Editing an antibody Fv against a periplasmic heavy metal sensor

The target was a periplasmic heavy metal sensor from Pseudomonadota: MKTATRLLRSLAPVCVFALVSMSASAQHAHGTSPYAHGQSAEIPSLTAEEVRELREGDGMGLARAAELNRFPGPRHLLELKAELGLAGRQLRRIEAIYEKMKAQAVAKGETILAAERHLAGLFASGGPTAAKVTQVTGHLGAMQGELRAIHLLAHIEAARELTPEQVESYHRLRGYSH

The starting binder was an antibody Fv: VH: DVQLQESGPGLVKPSQSLSLTCSVTGYSYTRGYLWNWIRQFPGNKLEWMGYIESDGYTRYNPSLKNRVSITRDTSKNQFFLKLNSVTAEDTARYYCTRSGLSSDYWGQGTLVTVSA VL: DIVMTQSQKFMSTSVGDRVSITCKASQNVVLLLAWYQQKPGQSPKLLIYSEDDRATGVPDRFTGSGSGTDFTLTINNMKSEDLADYFCQQDARGLLTFGAGTKLELK

Co-folded model of the target and the binder:
């Protein structure tokens, strides 16, 4: 029987403080919209964080299906390059995959933002037709699917550059099961 | 009622920087507007140079090869153009604009001549 | 980047005519296509947005049509105040580009 004596230095003061903050927010406003603070946003249909993520080409969880199933993405591979032993041609190929994915994601993110501004503008200009709203939202849906594909395909390309041992090491380093 | 007015030097020497100010009056806060600089060359060709959003996010025409920067002073209702390393090819009428979907506002434009 | 081509630099017309000005995009432009009018000595003025929607105060004799890569501005019953330069503009990818313009002149 191995004694795992763990010294617990509690972070309870931080957790208690966070809970108090959430309780205060929850008490405020049955009549106040959760969107009221978003009225200053450039694109009111998106949160400021969503706008930032689209502008920066962040993953936004879009490739989770690949990430959790042993298809690691290039960004986190590069963050762990020393631990994984990525070097030489392998490292350069993964860097190229990341740079390509980033450029494509940023470009697609900008088209999504333009279409979201368009949608907001249609309503701000006095009420669009159903046909126009359907066209804009269909276009947005297609672009969101394309953005997801950009990230998923980068995961496929990056995983192809790894040995099975490197994939297993990545999985451990990220804290995934198995 | 929104009005925009460009100001700055009308003559700039080659290799120097061009700096312009757009002063905005009648400002009302609304989402989705882009604050642009657009220039019109002799021969009437229009070129978008870039925009700034109210949160300070900027986007630039890649053809300007990072020579352009756009900044804003929200306390003065102004935004600014800086174009570095100018040549005679930068001689144009420079407009500041506020673009929305169904409406836009343009300044009168200011002529900038790049000459020795 | 998306290049906008207006093949007709000049068009001669008469009051009362139906005039069609064309614009071709080098790639698909989805919805974010606009038309601008510029009269001599004036700043450009937004005429059509979202391919076929008229901006505030624009007479119904101006209509936009087309999609994808081929777009048309039509002026029905042309009036003397419609003599101007006309530009198409796209913003579908967050990088704005303009056509070179088409100037309407009286015959």
């Amino acid at each position: 029987m191995k004694t795992a004596t763990r010294l617990l230095r509690s972070l309870a003061p931080v957790c208690v403080f966070a809970l108090v903050s959430m309780s205060a927010s929850a008490q405020h406003a049955h009549g106040t919209s959760p969107y009221a603070h978003g009225q200053s946003a450039e694109i009111p249909s998106l949160t400021a964080e969503e706008v930032r993520e689209l502008r920066e080409g962040d993953g936004m969880g879009l490739a989770r299906a690949a990430e959790l199933n042993r298809f690691p993405g290039p960004r986190h591979l590069l963050e762990l390059k020393a631990e994984l032993g990525l070097a030489g041609r392998q490292l350069r190929r993964i860097e190229a995959i990341y740079e390509k994915m980033k450029a494509q994601a940023v470009a697609k993110g900008e088209t999504i933002l333009a279409a979201e501004r368009h949608l907001a503008g249609l309503f701000a200009s006095g009420g669009p037709t159903a046909a126009k709203v359907t066209q804009v939202t269909g276009h947005l849906g297609a672009m969101q699917g394309e953005l997801r594909a950009i990230h998923l395909l980068a995961h496929i390309e990056a995983a192809r550059e790894l040995t099975p041992e490197q994939v297993e090491s990545y999985h451990r380093l990220r804290g995934y099961s198995h | 009622d929104v009005q925009l007015q460009e100001s700055g030097p009308g003559l700039v020497k080659p290799s120097q920087s061009l700096s312009l100010t757009c002063s905005v009056t009648g400002y009302s806060y609304t989402r989705g507007y882009l604050w642009n600089w657009i220039r019109q060359f002799p021969g009437n060709k229009l070129e978008w140079m870039g925009y700034i959003e109210s949160d300070g996010y900027t986007r630039y025409n890649p053809s300007l090869k990072n020579r352009v920067s756009i900044t804003r002073d929200t306390s003065k209702n102004q935004f600014f153009l800086k174009l570095n390393s100018v040549t005679a090819e930068d001689t144009a009428r420079y407009y500041c604009t506020r673009s929305g979907l169904s409406s836009d506002y343009w300044g009168q434009g200011t002529l900038v001549t790049v000459s020795a | 980047d998306i290049v906008m081509t207006q093949s007709q630099k000049f068009m001669s017309t008469s009051v009362g005519d139906r005039v069609s000005i064309t614009c071709k995009a080098s790639q698909n432009v989805v919805l974010l296509l606009a038309w601008y009018q510029q009269k001599p000595g004036q700043s450009p003025k937004l005429l059509i947005y979202s391919e076929d929607d008229r901006a505030t105060g624009v007479p119904d004799r101006f209509t936009g049509s087309g999609s994808g890569t081929d777009f048309t501005l039509t002026i029905n019953n042309m009036k003397s105040e419609d003599l101007a330069d006309y530009f198409c503009q796209q913003d579908a990818r967050g990088l704005l580009t303009f056509g070179a313009g088409t100037k309407l002149e009286l015959k």

Binder residues are marked HC for the heavy chain or LC for the light chain, and unmarked residues belong to the target. Numbering is sequential along each chain. All structures and outcomes here are a model's predictions, plausible but untested by experiment.

The site was mostly helical. At the start, the first two HC loops met the stretch from Q39 to E42 and the charged side chains of R55, E110 and R117. The third HC loop lay against H118, G121 and L122, while the LC loops covered a surface that included T111, A114, H118, K132, Q135, V136 and H139. Each trial modified the template, meaning the best design so far.

Trial 1 combined HC L101R with LC D52Y, and the modelled interaction became much weaker. HC L101 had rested against H118, G121 and L122, and LC D52 had formed a salt bridge with K132. The variant could not be placed reliably on the target, so its contacts were unknown. Putting a charge on a largely nonpolar patch and removing a partner for the lysine could both have been costly.

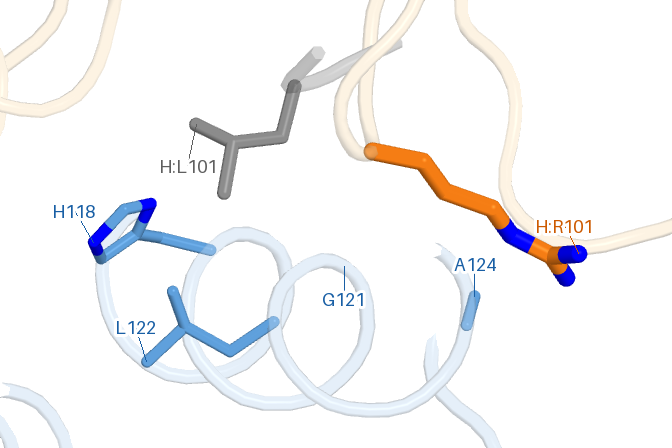
HC L101R is shown with target H118, G121, L122 and A124, with the old side chain in gray, the new one in orange and the target residues in blue. In every panel, a dashed line is a polar contact in that particular model; only those that persist from model to model count as bonds in the text.

In trial 2, HC E53H and HC L101S came out far behind in the prediction. HC E53 had bridged to both R55 and R117, despite sitting near the like charge of E42. A mostly neutral histidine would replace those salt bridges poorly, and serine offers less packing surface than leucine. No dependable pose emerged to support either explanation.

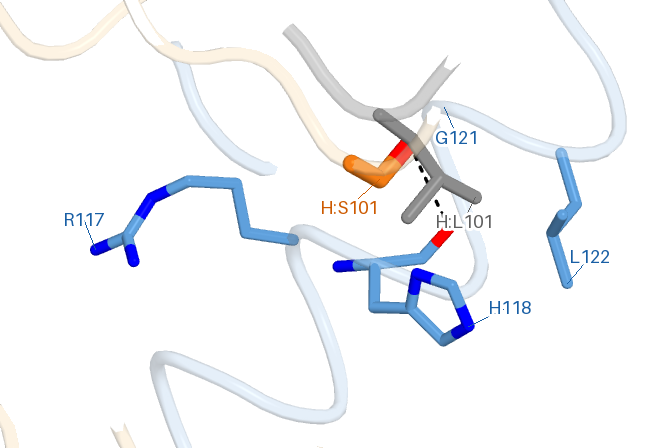
HC L101S is shown with target R117, H118, G121 and L122.

Trial 3 introduced HC L34G, HC D55Y and HC L101H, which greatly weakened the modelled interaction and left the binder's placement uncertain. The edits removed the leucine lying against R117, an aspartate paired with R55, and the leucine beside G121 and L122. Any of these losses might have mattered.

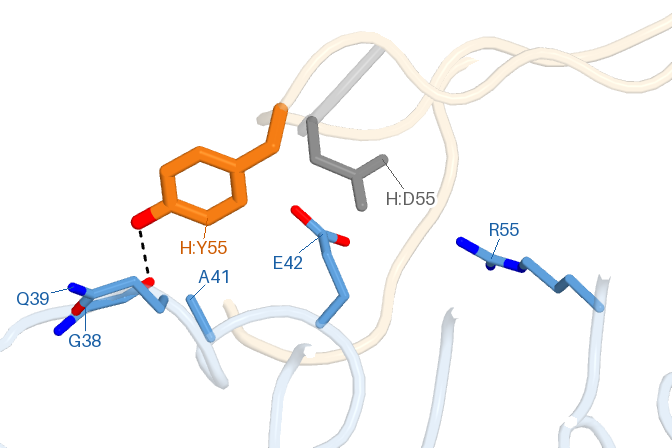
HC D55Y is shown near target Q39, A41, E42 and R55.

With LC L31E, LC Y49K and LC R93L, trial 4 fell far behind in the prediction. LC L31 had nestled among H118, K132, Q135 and V136, the framework residue LC Y49 had grazed S125, and LC R93 had leaned on T111. The model found no convincing arrangement for the variant. Burying a glutamate near V136 may have been unfavorable, although the other edits could have contributed.

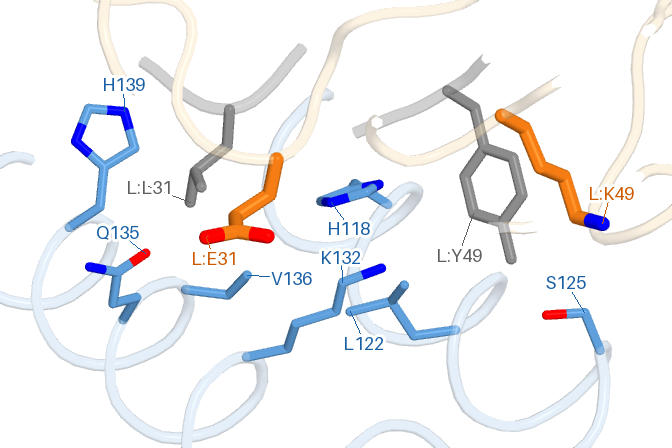
LC L31E and LC Y49K are shown with target residues including H118, S125, K132 and V136.

Trial 5 paired LC L31N with LC S50K, and the modelled interaction was much weaker. LC S50 had hydrogen bonded to H118 and K132. A lysine there would bring bulk and positive charge close to K132, while asparagine would make LC position 31 polar. These remained inferences, since the new pose was unreliable. The starting design was still the template.

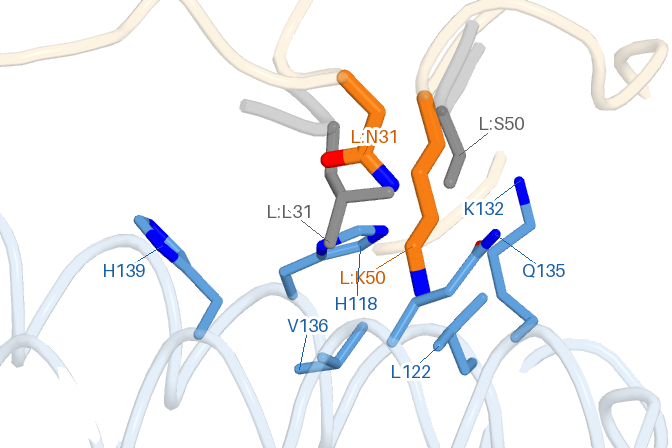
LC S50K and LC L31N are laid onto the template's pose near target H118, K132, Q135 and V136.

Trial 6 made the single edit LC A92V, which left the prediction about level. The alanine, in the third LC loop, had only brushed T111 and A114. The valine found no consistent partner, the binder shifted, and LC L32 lost its contact with A114. The added bulk apparently bought nothing, and the template was retained.

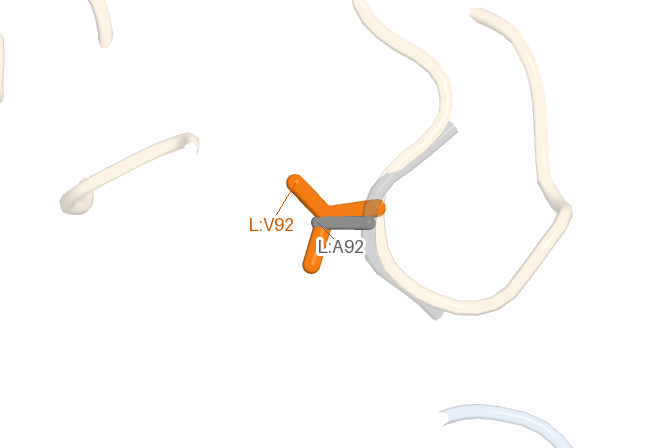
LC A92V is shown with no target residue close enough to be drawn.

Trial 7 combined HC Y33G, LC A92V and LC R93T, and came out ahead in the prediction. HC Y33 had made only glancing contact with E42, whereas the glycine hydrogen bonded to it through the backbone. Removing the ring may have let the loop settle against the glutamate. LC V92 lightly touched T111, A114 and H139, and LC T93 exchanged the arginine's packing on T111 for slight contacts with E110, T111 and A114. Since the valine alone had made little difference, the gain probably required at least one of the other edits. All three entered the template.

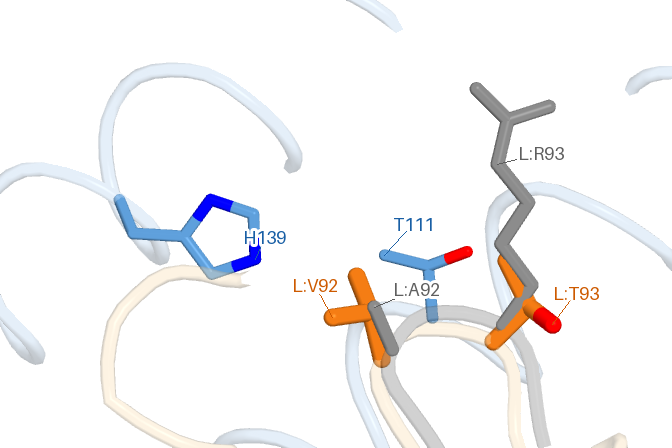
LC R93T and LC A92V are shown with target T111 and H139.

In trial 8, HC L34A, LC L32F and LC Y49W left the modelled interaction essentially unchanged. Where LC L32 had met A114 and H118, the phenylalanine reached A115, H118, V136 and H139. The tryptophan spread over H118, G121, L122 and S125, and LC V30 gained contact with Q135. However, HC A34 no longer reached R117, and HC L101 lost L122. Gains and losses may have cancelled, and the edits were not kept.

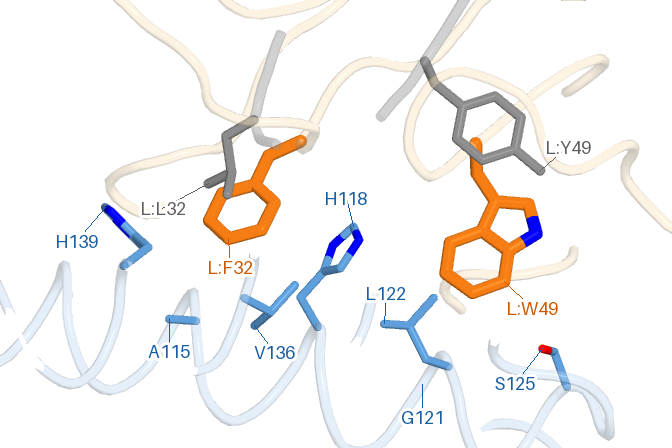
LC L32F and LC Y49W are shown with target residues including A115, H118, L122, S125 and H139.

Trial 9 tested HC G32H with HC L101S, and the modelled interaction got weaker. The histidine lay against E42, which the glycine had scarcely reached in this template. The serine hydrogen bonded to the side chain and backbone of H118 and still touched G121, but gave up the leucine's packing on H118 and L122. Elsewhere, LC E51 gained a hydrogen bond to Q135 and LC L31 lost contact with K132. Polar groups must shed water to pair, so the new bonds may not have repaid the lost packing. Neither edit was adopted.

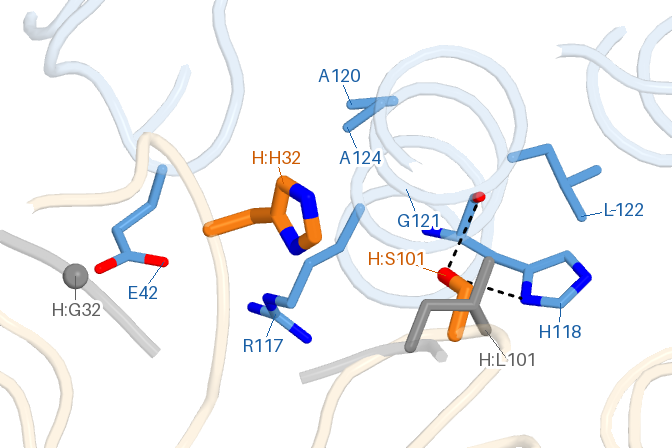
HC L101S and HC G32H are shown with target residues including E42, H118, G121 and L122.

LC L32M, the only edit of trial 10, strengthened the modelled interaction. This residue in the first LC loop stayed against H118 but exchanged A114 for A115, while LC S50 lost its side-chain hydrogen bond to K132. The flexible, unbranched methionine may have fitted the helix surface better, though the contacts alone did not explain the gain. It was carried forward.

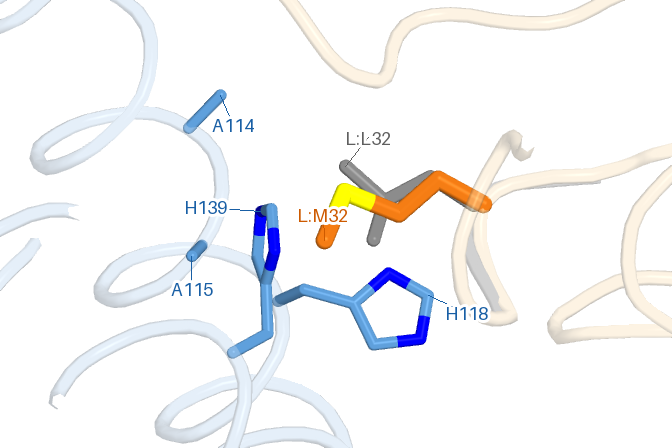
LC L32M is shown with target A114, A115, H118 and H139.

Trial 11 brought together HC G32K and LC L31V, and the pair came out ahead in the prediction. In place of the glycine's faint contact with E42, the lysine lay along S40 and E42 and hydrogen bonded to the backbone of Q39. The valine kept the leucine's contact with K132 but let go of Q135 and V136, and neighboring LC V30 took up Q135. Either the lysine's reach or the fit of a smaller nonpolar side chain could have helped. Both edits joined the template.

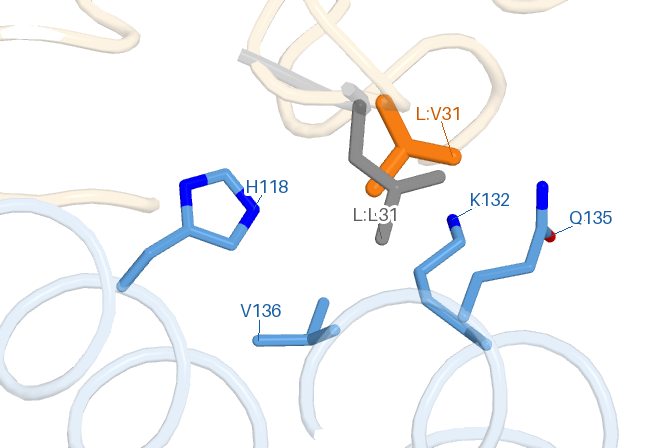
LC L31V is shown with target H118, K132, Q135 and V136.

Trial 12 applied HC R31G and HC K32G, and finished about even with the template in the prediction. HC R31 had by then no stable partner, and its replacement just reached A41. Removing the lysine sacrificed the bond to Q39 and left only light contacts with A41 and E42. This suggested that the lysine was dispensable and that LC L31V had mattered in trial 11, although HC R31G could have masked a loss. The template stood.

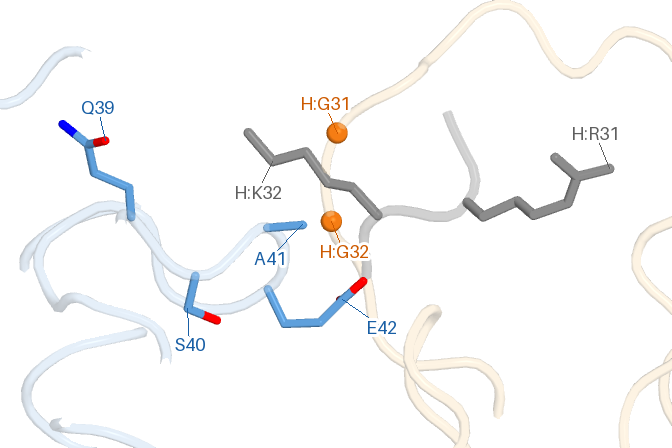
HC K32G and HC R31G are shown with target Q39, S40, A41 and E42.

Trial 13 tried HC Y29I together with HC R31G and HC K32G, again with no appreciable change in the modelled interaction. HC positions 29 and 31 had no lasting target contact before or after, and HC G32 merely skimmed E42. This part of the loop appeared tolerant of substitution. The edits were set aside.

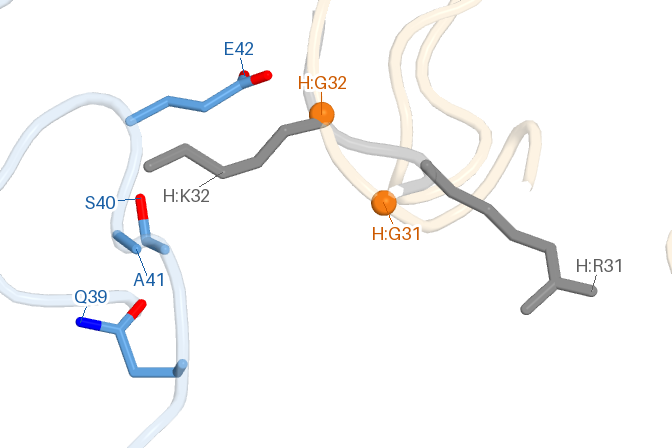
HC K32G and HC R31G from trial 13 are shown beside target Q39, S40, A41 and E42.

In trial 14, HC Y57D came out behind in the prediction. The tyrosine, in the second HC loop, had lain against R55 and E110 and hydrogen bonded to E110. The aspartate formed a salt bridge with R55, but HC D55 lost its own bridge to that arginine, and HC K32 lost its packing on E42. The edit seemed only to relocate a charge pair at the expense of the tyrosine's contacts, and it was dropped.

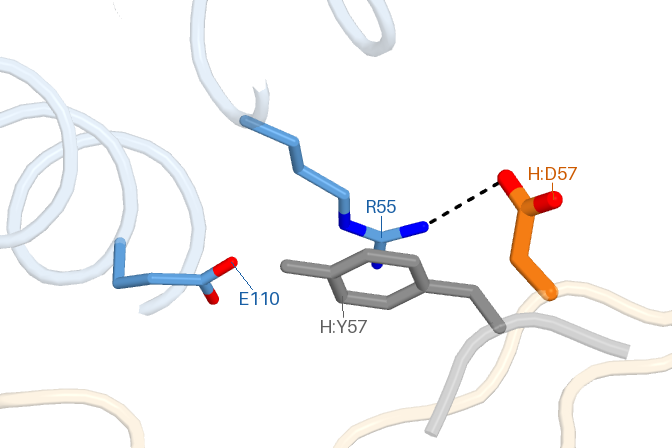
HC Y57D is shown with target R55 and E110.

The best design was therefore that of trial 11, which stood far ahead of the start in the prediction and had a confidently modelled interface. It carried HC G32K, HC Y33G, LC L31V, LC L32M, LC A92V and LC R93T.

Its sequence was: VH: DVQLQESGPGLVKPSQSLSLTCSVTGYSYTRKGLWNWIRQFPGNKLEWMGYIESDGYTRYNPSLKNRVSITRDTSKNQFFLKLNSVTAEDTARYYCTRSGLSSDYWGQGTLVTVSA VL: DIVMTQSQKFMSTSVGDRVSITCKASQNVVVMLAWYQQKPGQSPKLLIYSEDDRATGVPDRFTGSGSGTDFTLTINNMKSEDLADYFCQQDVTGLLTFGAGTKLELK

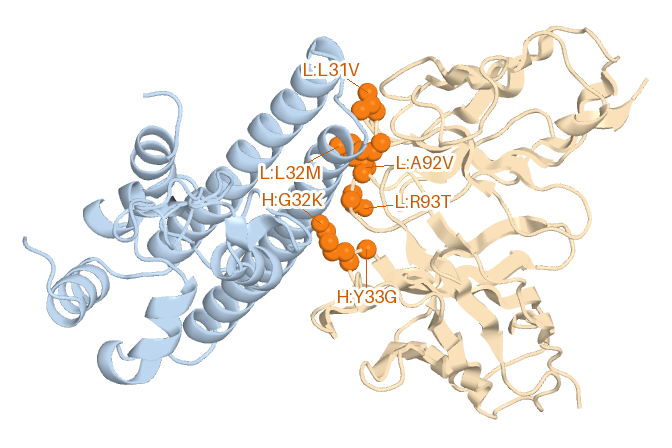
The final complex is shown with the target in pale blue, the binder in pale orange and the side chains that differ from the start as orange spheres.

The predictions favored a binder that combined nonpolar packing around H118 with matching charges on either side. HC L101 and LC M32 supplied the packing, supported by HC L34 on R117 and the compact LC V30 and LC V31 along the stretch from K132 to H139. Acidic HC E53 paired with R55 and R117, HC D55 with R55, and LC D52 and LC D53 with K132, while basic HC R59 met E110. Tyrosine was preferred to aspartate at HC position 57. Hydrogen bonds linked the HC G33 backbone to E42, LC S50 to H118 and LC Y49 to S125. HC positions 29, 31 and 32 appeared less demanding, and extra aromatic bulk near H118 brought no net gain in the combination tried. The predictions disfavored designs with polar or charged residues at HC position 101 or LC position 31, with lysine at LC position 50, or with an acidic partner of R55, R117 or K132 removed. Those cautions rested on combined edits, so the most direct evidence was for methionine at LC position 32 and tyrosine at HC position 57.